The starting design is a 93-residue helical minibinder aimed at GCN5-related N-acetyltransferase 9 from Arabidopsis thaliana. Every structure and binding outcome here is computed, and none is measured in a laboratory.

The target sequence: MVTRMATKVSLEGKRVVLVPYMAEHVPKYHQWMQDSALLEATGSEPLSLEQEYEMQLSWTQDPNKRTFIVLDKDFVKGDLAHGQPHVEAMTGDVNIYMNDVDDPKVAEVEIMIAEPRSRGKGLGKESVLIMMAYGVKNLEIHKFTAKIGESNTASLSLFRKLGFEESSYSGIFKEVTLEYPVTNLRREELLKLLDEVIRHTHSSNNPSDSLLSGEATA

The starting binder: MSEEEKEEAREEAIEILKELVSYLREDKITQEEAEEVVEAIEELLKFHENAEEILKMLENVKELIRTPGFRVNKLLIAEVIETLVEVIKILEQ

Computed backbone of the complex, before any changes:
Amino acid sequence: MVTRMATKVSLEGKRVVLVPYMAEHVPKYHQWMQDSALLEATGSEPLSLEQEYEMQLSWTQDPNKRTFIVLDKDFVKGDLAHGQPHVEAMTGDVNIYMNDVDDPKVAEVEIMIAEPRSRGKGLGKESVLIMMAYGVKNLEIHKFTAKIGESNTASLSLFRKLGFEESSYSGIFKEVTLEYPVTNLRREELLKLLDEVIRHTHSSNNPSDSLLSGEATA
Amino acid sequence: MSEEEKEEAREEAIEILKELVSYLREDKITQEEAEEVVEAIEELLKFHENAEEILKMLENVKELIRTPGFRVNKLLIAEVIETLVEVIKILEQ
């Protein structure tokens, strides 16, 4: 039996808030995963709503995944300090996967801004930067990758502007792999960015929710 | 097939295997796509010196992938990944 060890932390930037992926988010996430364009852009397939809840639980329990739901701050209502899901402000997700066969400190980063009203506002760029800073500080990541469909020009442009450089192309997956080695200078810049991010820790009135987490703080 | 072509196929198979493992770990590949990728690996390795063993391992992988509910079954996914990593080890020997 896998014992869940979690401390819920939200990361507030200038234009986004990254919140833990919660069960309350699943219906909206499932709605996104019925859109064929989003499925193609993210390399995903539709799941039943029941399967989506199962996947959410699996992702939050996986020590090699870090998932945050991206909130557009323009639409957040109420208090960020109490771990509320803020479904009204959901606009996408950002993920780190420590999925490399050869190096456990190489991580893939993914970003989806699913809501049209939130596109073109720099939310994807800010979310990726906060997540990379989180990964450097908390997970000791020394290289990030992004695997992007060859026709996804918006994502390719985003990651190239962030400083990712093409390292390979996969003909079987029709994808470009971009890499971002974390040099000393880049580490310093990411950690400085993270110092400006406001951290909100979940407050709980339920004693069973006070389980300790092994995860390092943001 | 020349020795150079066999070595290129082996190296390509290793690369594709590692990519497949990465996608399985992130839950970002369909059952159909995973099966197609395994079939491509089989084609690359059909002339490998350990082809009989490797192809049997990959056929078992495809059977697991075809199991209903594979995408949400952590134990089946873990078994597939373990087998694919074992194939990588054989190829890198």

The binder's first helix lies between two target patches, one around Asn99 and Val101, the other around Ile172 and Phe173. The following loop reaches the target's Trp59, Lys65 and Glu110. Each mutant edits the baseline, the best binder so far.

## Ser22→Lys/Lys28→Arg

Binder Ser22 hydrogen-bonds to target Asn99, while Lys28 bonds to target Ser44 and pairs with Glu110. Does Ser22→Lys/Lys28→Arg retain less affinity than the baseline? No, it is predicted to retain about the same.

Both new residues form salt bridges with target Glu108, but the bonds from position 22 to Asn99 go, as do binder Lys18's contacts. Gains and losses may cancel, and the baseline stays.

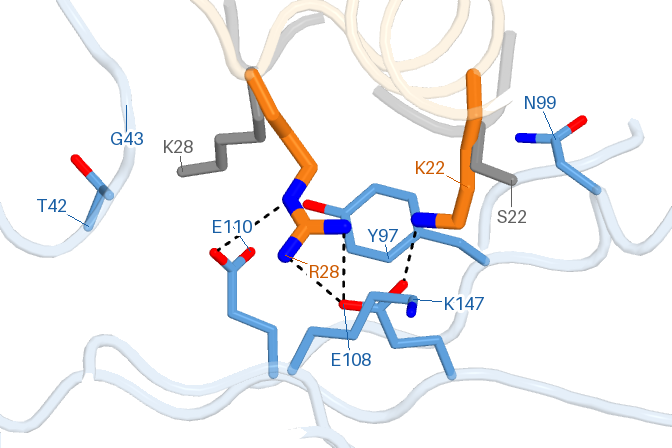
Ser22→Lys and Lys28→Arg, with old side chains gray, new ones orange, and target residues including Asn99, Glu108 and Glu110 blue. Only one of the repeated predictions is pictured each time, with dashes for its possible hydrogen bonds; a bond that most other predictions lack is treated as absent in the text.

## Glu26→His/Lys74→Leu

Binder Glu26 rests on target Tyr97, near the like charges of Glu108 and Glu110, and Lys74 grazes target Ser58. What does Glu26→His/Lys74→Leu mean for binding? Predicted binding is essentially unaltered.

His26 hydrogen-bonds to Glu110 and Leu74 settles against Ser58. Relief from repulsion may be offset by contacts lost at target Asn99. Neither edit is kept.

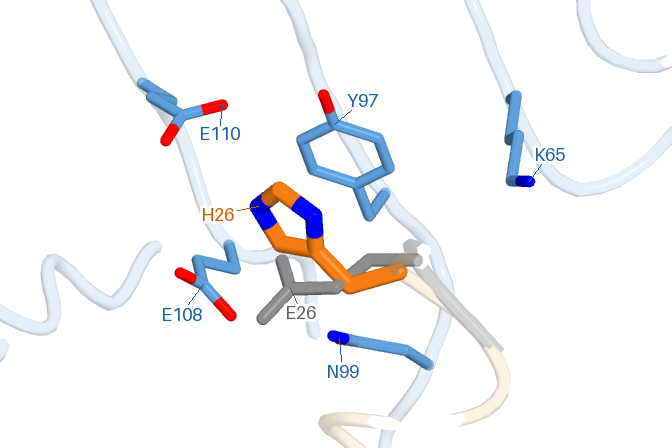
Glu26→His beside target Tyr97, Glu108 and Glu110.

## Asp27→Asn/Val37→His

Binder Asp27 touches target Met55, hydrogen-bonds to Trp59 and forms a salt bridge with Lys65. Binder Val37 lies against target Ile172 and Phe173. How does Asp27→Asn/Val37→His stack up against the baseline? Far behind it in predicted binding.

The mutant cannot be placed reliably on the target, so its contacts are unknown. Losing the charge that pairs with Lys65, or putting a polar ring on a hydrophobic patch, could each be responsible.

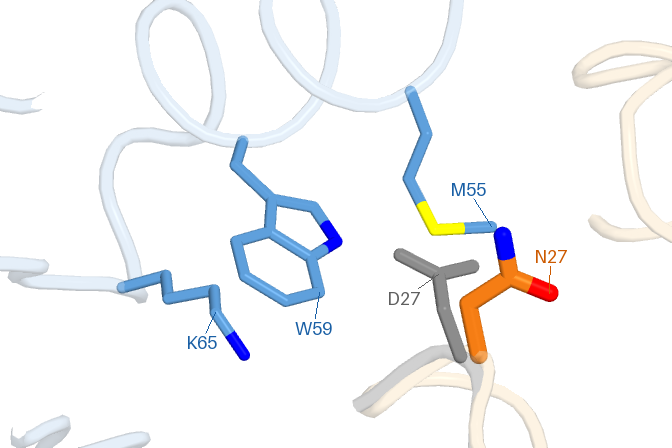
Asp27→Asn with target Met55, Trp59 and Lys65.

## Lys28→Tyr/Ala40→Tyr

Binder Lys28 engages target Ser44 and Glu110, while Ala40 only brushes target Ile172. Which direction does binding move with Lys28→Tyr/Ala40→Tyr? Downward, in the prediction.

Tyr28 sits among target Thr42, Trp59, Tyr97 and Glu110 and hydrogen-bonds to the target's Tyr29, while binder Tyr40 meets Ile172. These contacts may not repay the salt bridges lost from binder Lys28 and Arg71.

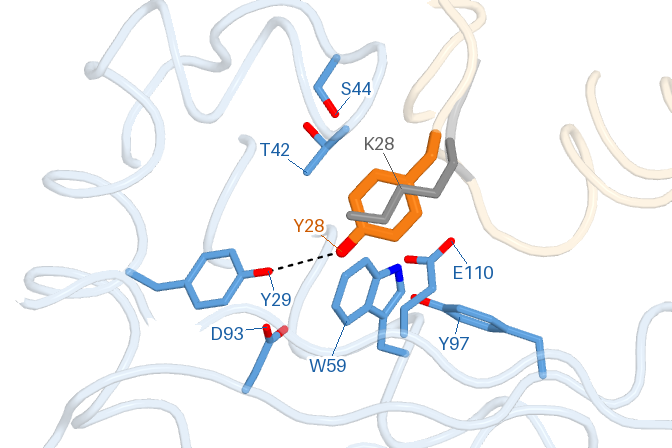
Lys28→Tyr among target Tyr29, Thr42, Trp59, Tyr97 and Glu110.

## Glu26→Ser/Glu33→Lys

Binder Glu26 still sits on target Tyr97 beside acidic neighbors, and Glu33 makes no lasting contact. What happens to affinity with Glu26→Ser/Glu33→Lys? Predicted affinity rises sharply, and this mutant becomes the baseline.

Ser26 keeps the Tyr97 contact without the negative charge. Lys33 hydrogen-bonds to the backbone of target Ile172 and lies against Phe173, and the binder's backbone gains bonds to target Gly43 and Glu45. Since His26 also removed the charge without a net gain, serine's small size or the new reach of position 33 probably contributes.

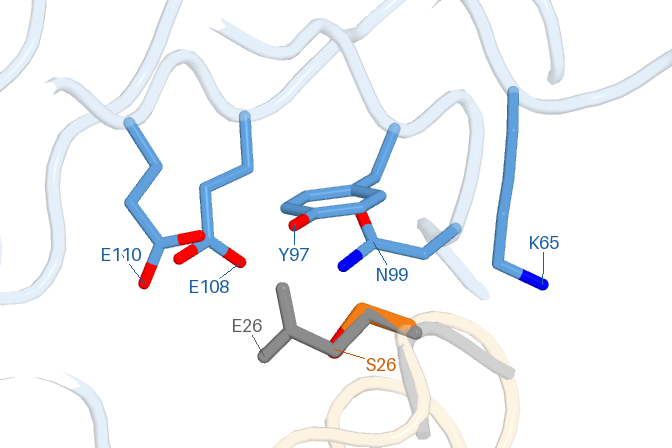
Glu26→Ser near target Tyr97, Glu108 and Glu110.

## Glu19→Leu/Lys28→Ile

Binder Glu19 bonds to target Ser170 and touches Phe173, while Lys28 leans on target Tyr97 and pairs with Glu110. Does Glu19→Leu/Lys28→Ile retain less affinity? No, computed affinity is about the same.

Leu19 contacts target Lys147 and Phe173, and Ile28 stays against Tyr97. Nonpolar packing may stand in for the lost polar bonds. The baseline is unchanged.

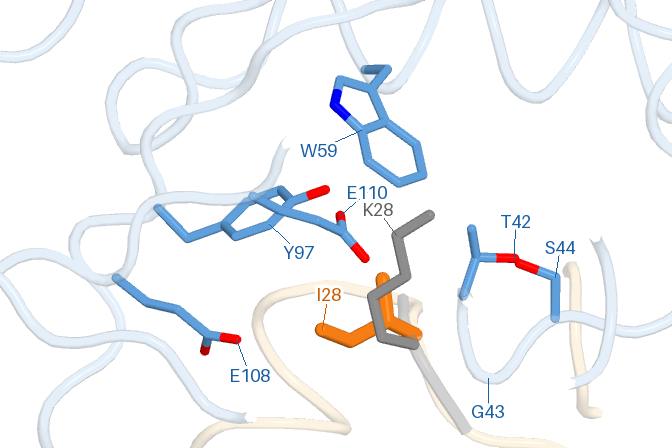
Lys28→Ile with target Tyr97, Glu108 and Glu110.

## Tyr23→Gln/Ala40→Val

Binder Tyr23 lies against target Lys147 and Phe173 and hydrogen-bonds to Glu175, while Ala40 scarcely reaches target Ile172. What is the consequence of Tyr23→Gln/Ala40→Val? Little change in predicted binding, so neither edit is kept.

Gln23 preserves the Phe173 contact and the Glu175 bond, and Val40 meets Ile172. This suggests that position 23 can do without an aromatic ring.

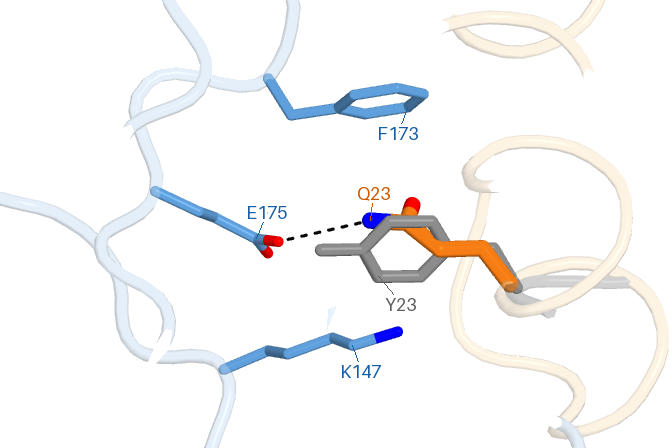
Tyr23→Gln beside target Lys147, Phe173 and Glu175.

## Arg71→Val/Val85→Leu

Binder Arg71, in a loop, forms a salt bridge with target Glu45. Val85, in the binder's fourth helix, has no stable contact. How does Arg71→Val/Val85→Leu compare with the baseline? Slightly ahead in predicted binding, and both edits carry forward.

Val71 still touches Glu45, and Leu85 reaches target Val101. The longer hydrophobic side chain may outweigh the lost salt bridge, though the two edits' effects are not separated.

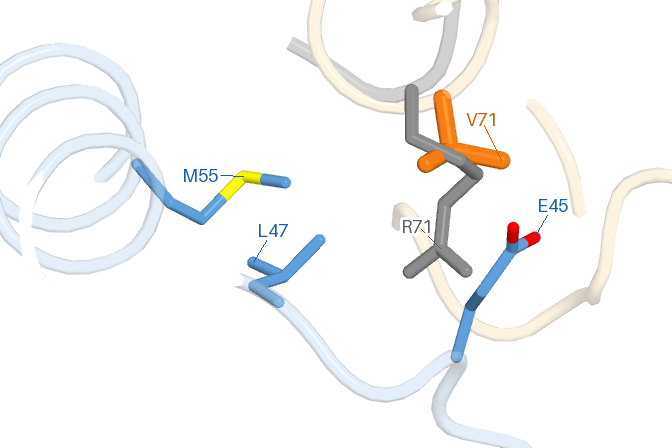
Arg71→Val with target Glu45, Leu47 and Met55.

## Lys18→Val/Lys33→Val

Binder Lys18 touches target Val101 and pairs with Asp102, while Lys33 spans target Ile172 and Phe173. Which way does binding move with Lys18→Val/Lys33→Val? The prediction moves downward.

Val18 keeps only the Val101 contact, and Val33 hardly reaches Phe173. Short, nonpolar valines can replace neither the salt bridge nor the hydrogen bond, and either loss could explain the drop.

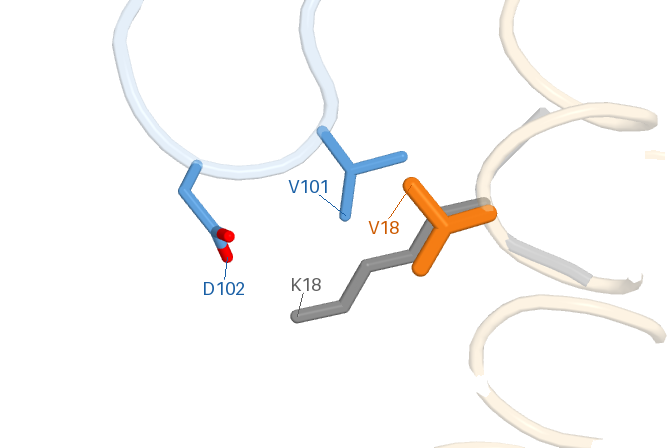
Lys18→Val beside target Val101 and Asp102.

## Arg25→Tyr/Thr30→Tyr

Binder Arg25 hydrogen-bonds to the backbone of target Asn99 and Asp100, and Thr30 rests on target Glu45. What happens to affinity with Arg25→Tyr/Thr30→Tyr? It is predicted to fall.

Tyr25 still touches Asn99 but loses those bonds, while Tyr30 spreads onto target Ser44 and Met55. Arginine is well suited to donating hydrogen bonds to backbone carbonyls, and the extra packing probably fails to compensate.

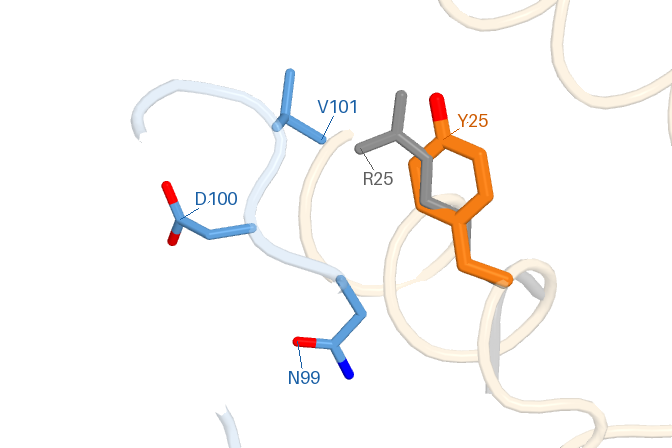
Arg25→Tyr against target Asn99, Asp100 and Val101.

## Thr30→Ser/Glu63→Lys

Binder Thr30 touches target Glu45, while Glu63, in the third helix, has no regular partner on the target. Does Thr30→Ser/Glu63→Lys retain less affinity? No, its expected affinity is much the same.

Ser30 keeps the Glu45 contact and Lys63 stays out of the interface, so threonine's methyl group looks dispensable. The baseline stands.

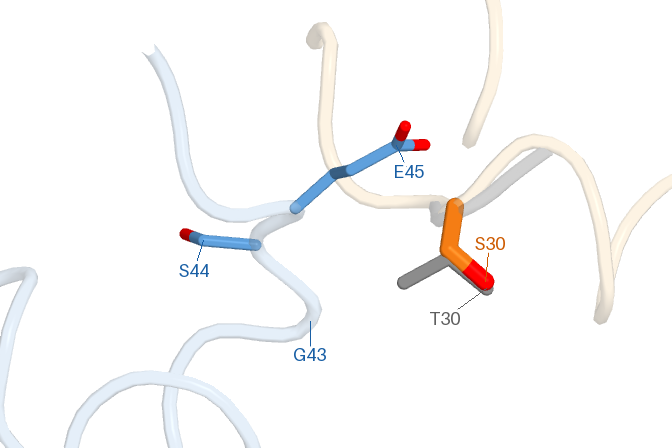
Thr30→Ser near target Gly43, Ser44 and Glu45.

## Lys33→Met/Leu85→Val

Binder Lys33 bonds to the backbone of target Ile172, and Leu85 contacts target Val101. What does Lys33→Met/Leu85→Val do to binding? It leaves the prediction about level, and neither edit is kept.

Met33 lies along target Ile172 and Phe173, suggesting that reach matters more than charge here. Val85 lets go of Val101, so leucine's contribution is probably modest.

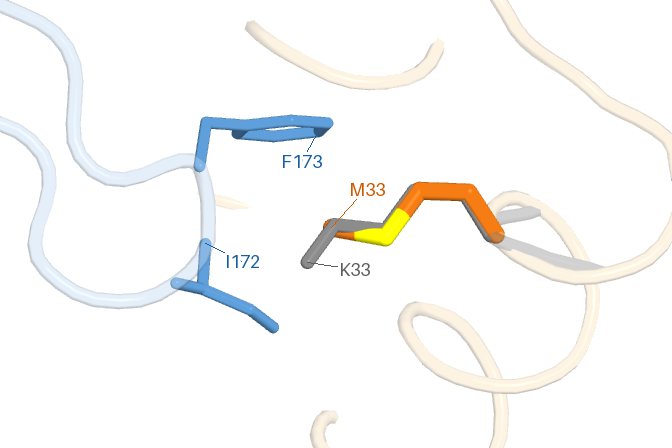
Lys33→Met with target Ile172 and Phe173.

## Ala40→Met/Leu85→Phe

Binder Ala40 skims target Ile172, and Leu85 sits against target Val101. How does Ala40→Met/Leu85→Phe stack up? Slightly behind the baseline in predicted binding.

Both larger residues contact the same partners, but the binder's first helix loses hydrogen bonds to target Ser170 and Asn99. The added bulk may shift how the binder sits.

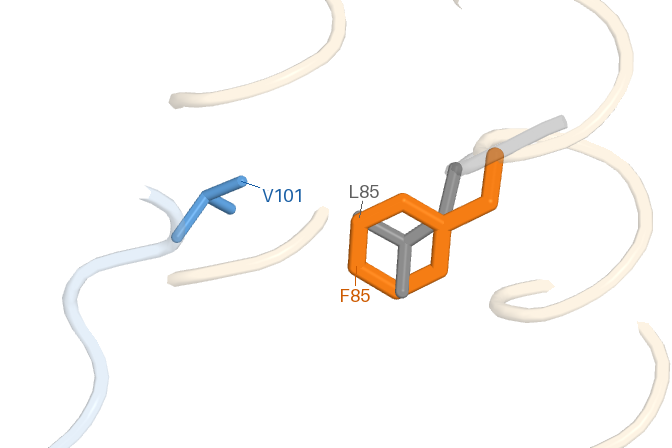
Leu85→Phe beside target Val101.

## Lys33→Tyr/Ala40→Phe

Binder Lys33 engages target Ile172 and Phe173, with Ala40 at the edge of that patch. Where does binding move with Lys33→Tyr/Ala40→Phe? The prediction stays roughly flat, and the baseline remains.

Tyr33 reproduces lysine's hydrogen bond and packing, again suggesting that several long side chains fit. Phe40 meets Ile172 without evident benefit.

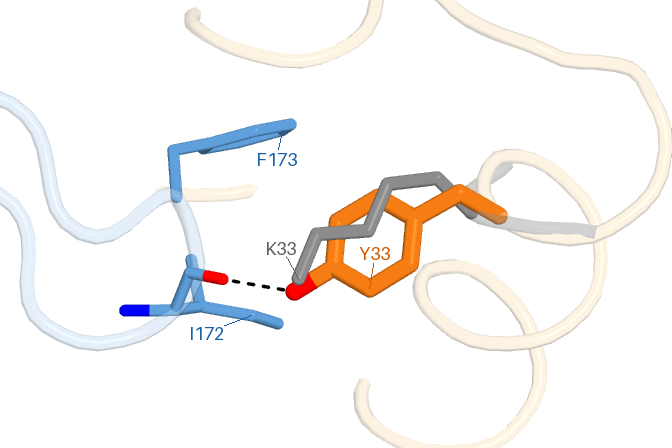
Lys33→Tyr against target Ile172 and Phe173.

## Tyr23→Lys/Gln31→Arg

Binder Tyr23 hydrogen-bonds to target Glu175, and Gln31 bonds through its backbone to target Glu45. What happens to affinity with Tyr23→Lys/Gln31→Arg? Predicted affinity rises slightly, and both edits are kept.

Lys23 forms a salt bridge with Glu175 while still touching target Phe173. Arg31 keeps the backbone bond and adds packing against Glu45. Each puts positive charge near an acidic residue, so either could help.

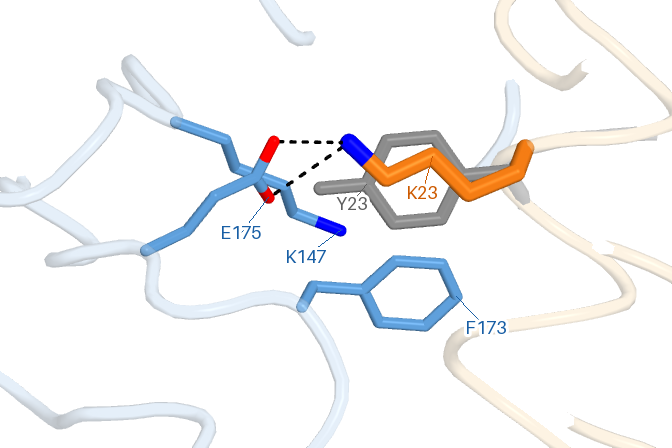
Tyr23→Lys with target Lys147, Phe173 and Glu175.

## What the predictions favor

The best design carries Tyr23→Lys/Glu26→Ser/Gln31→Arg/Glu33→Lys/Arg71→Val/Val85→Leu. It has a confidently modelled interface and is predicted to bind far better than the start.

Its sequence: MSEEEKEEAREEAIEILKELVSKLRSDKITREKAEEVVEAIEELLKFHENAEEILKMLENVKELIRTPGFVVNKLLIAEVIETLLEVIKILEQ

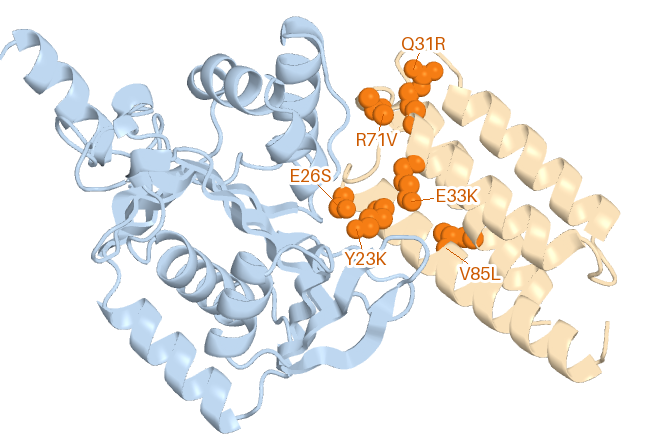
The final complex, with the target pale blue, the binder pale orange and side chains that differ from the start as orange spheres.

The predictions favor a binder anchored by its first helix and the following loop. Binder Lys18 pairs with target Asp102, binder Ser22 and Arg25 hydrogen-bond around target Asn99, and binder Asp27 engages target Trp59 and Lys65. Position 23 suits a long hydrogen-bond donor facing target Glu175. The largest predicted gain combines a small, neutral residue at 26 with a long one at 33, which joins binder Val37 on the target's Ile172 and Phe173.

Because the edits come in pairs, the warnings are tentative. The predictions argue against shortening Lys18 and Lys33 together, trading Arg25's hydrogen bonds for aromatic packing, or placing tyrosines at 28 and 40. Extra bulk at 40 never accompanies a gain. Above all, they favor keeping an acid at 27 together with a compact hydrophobic side chain at 37.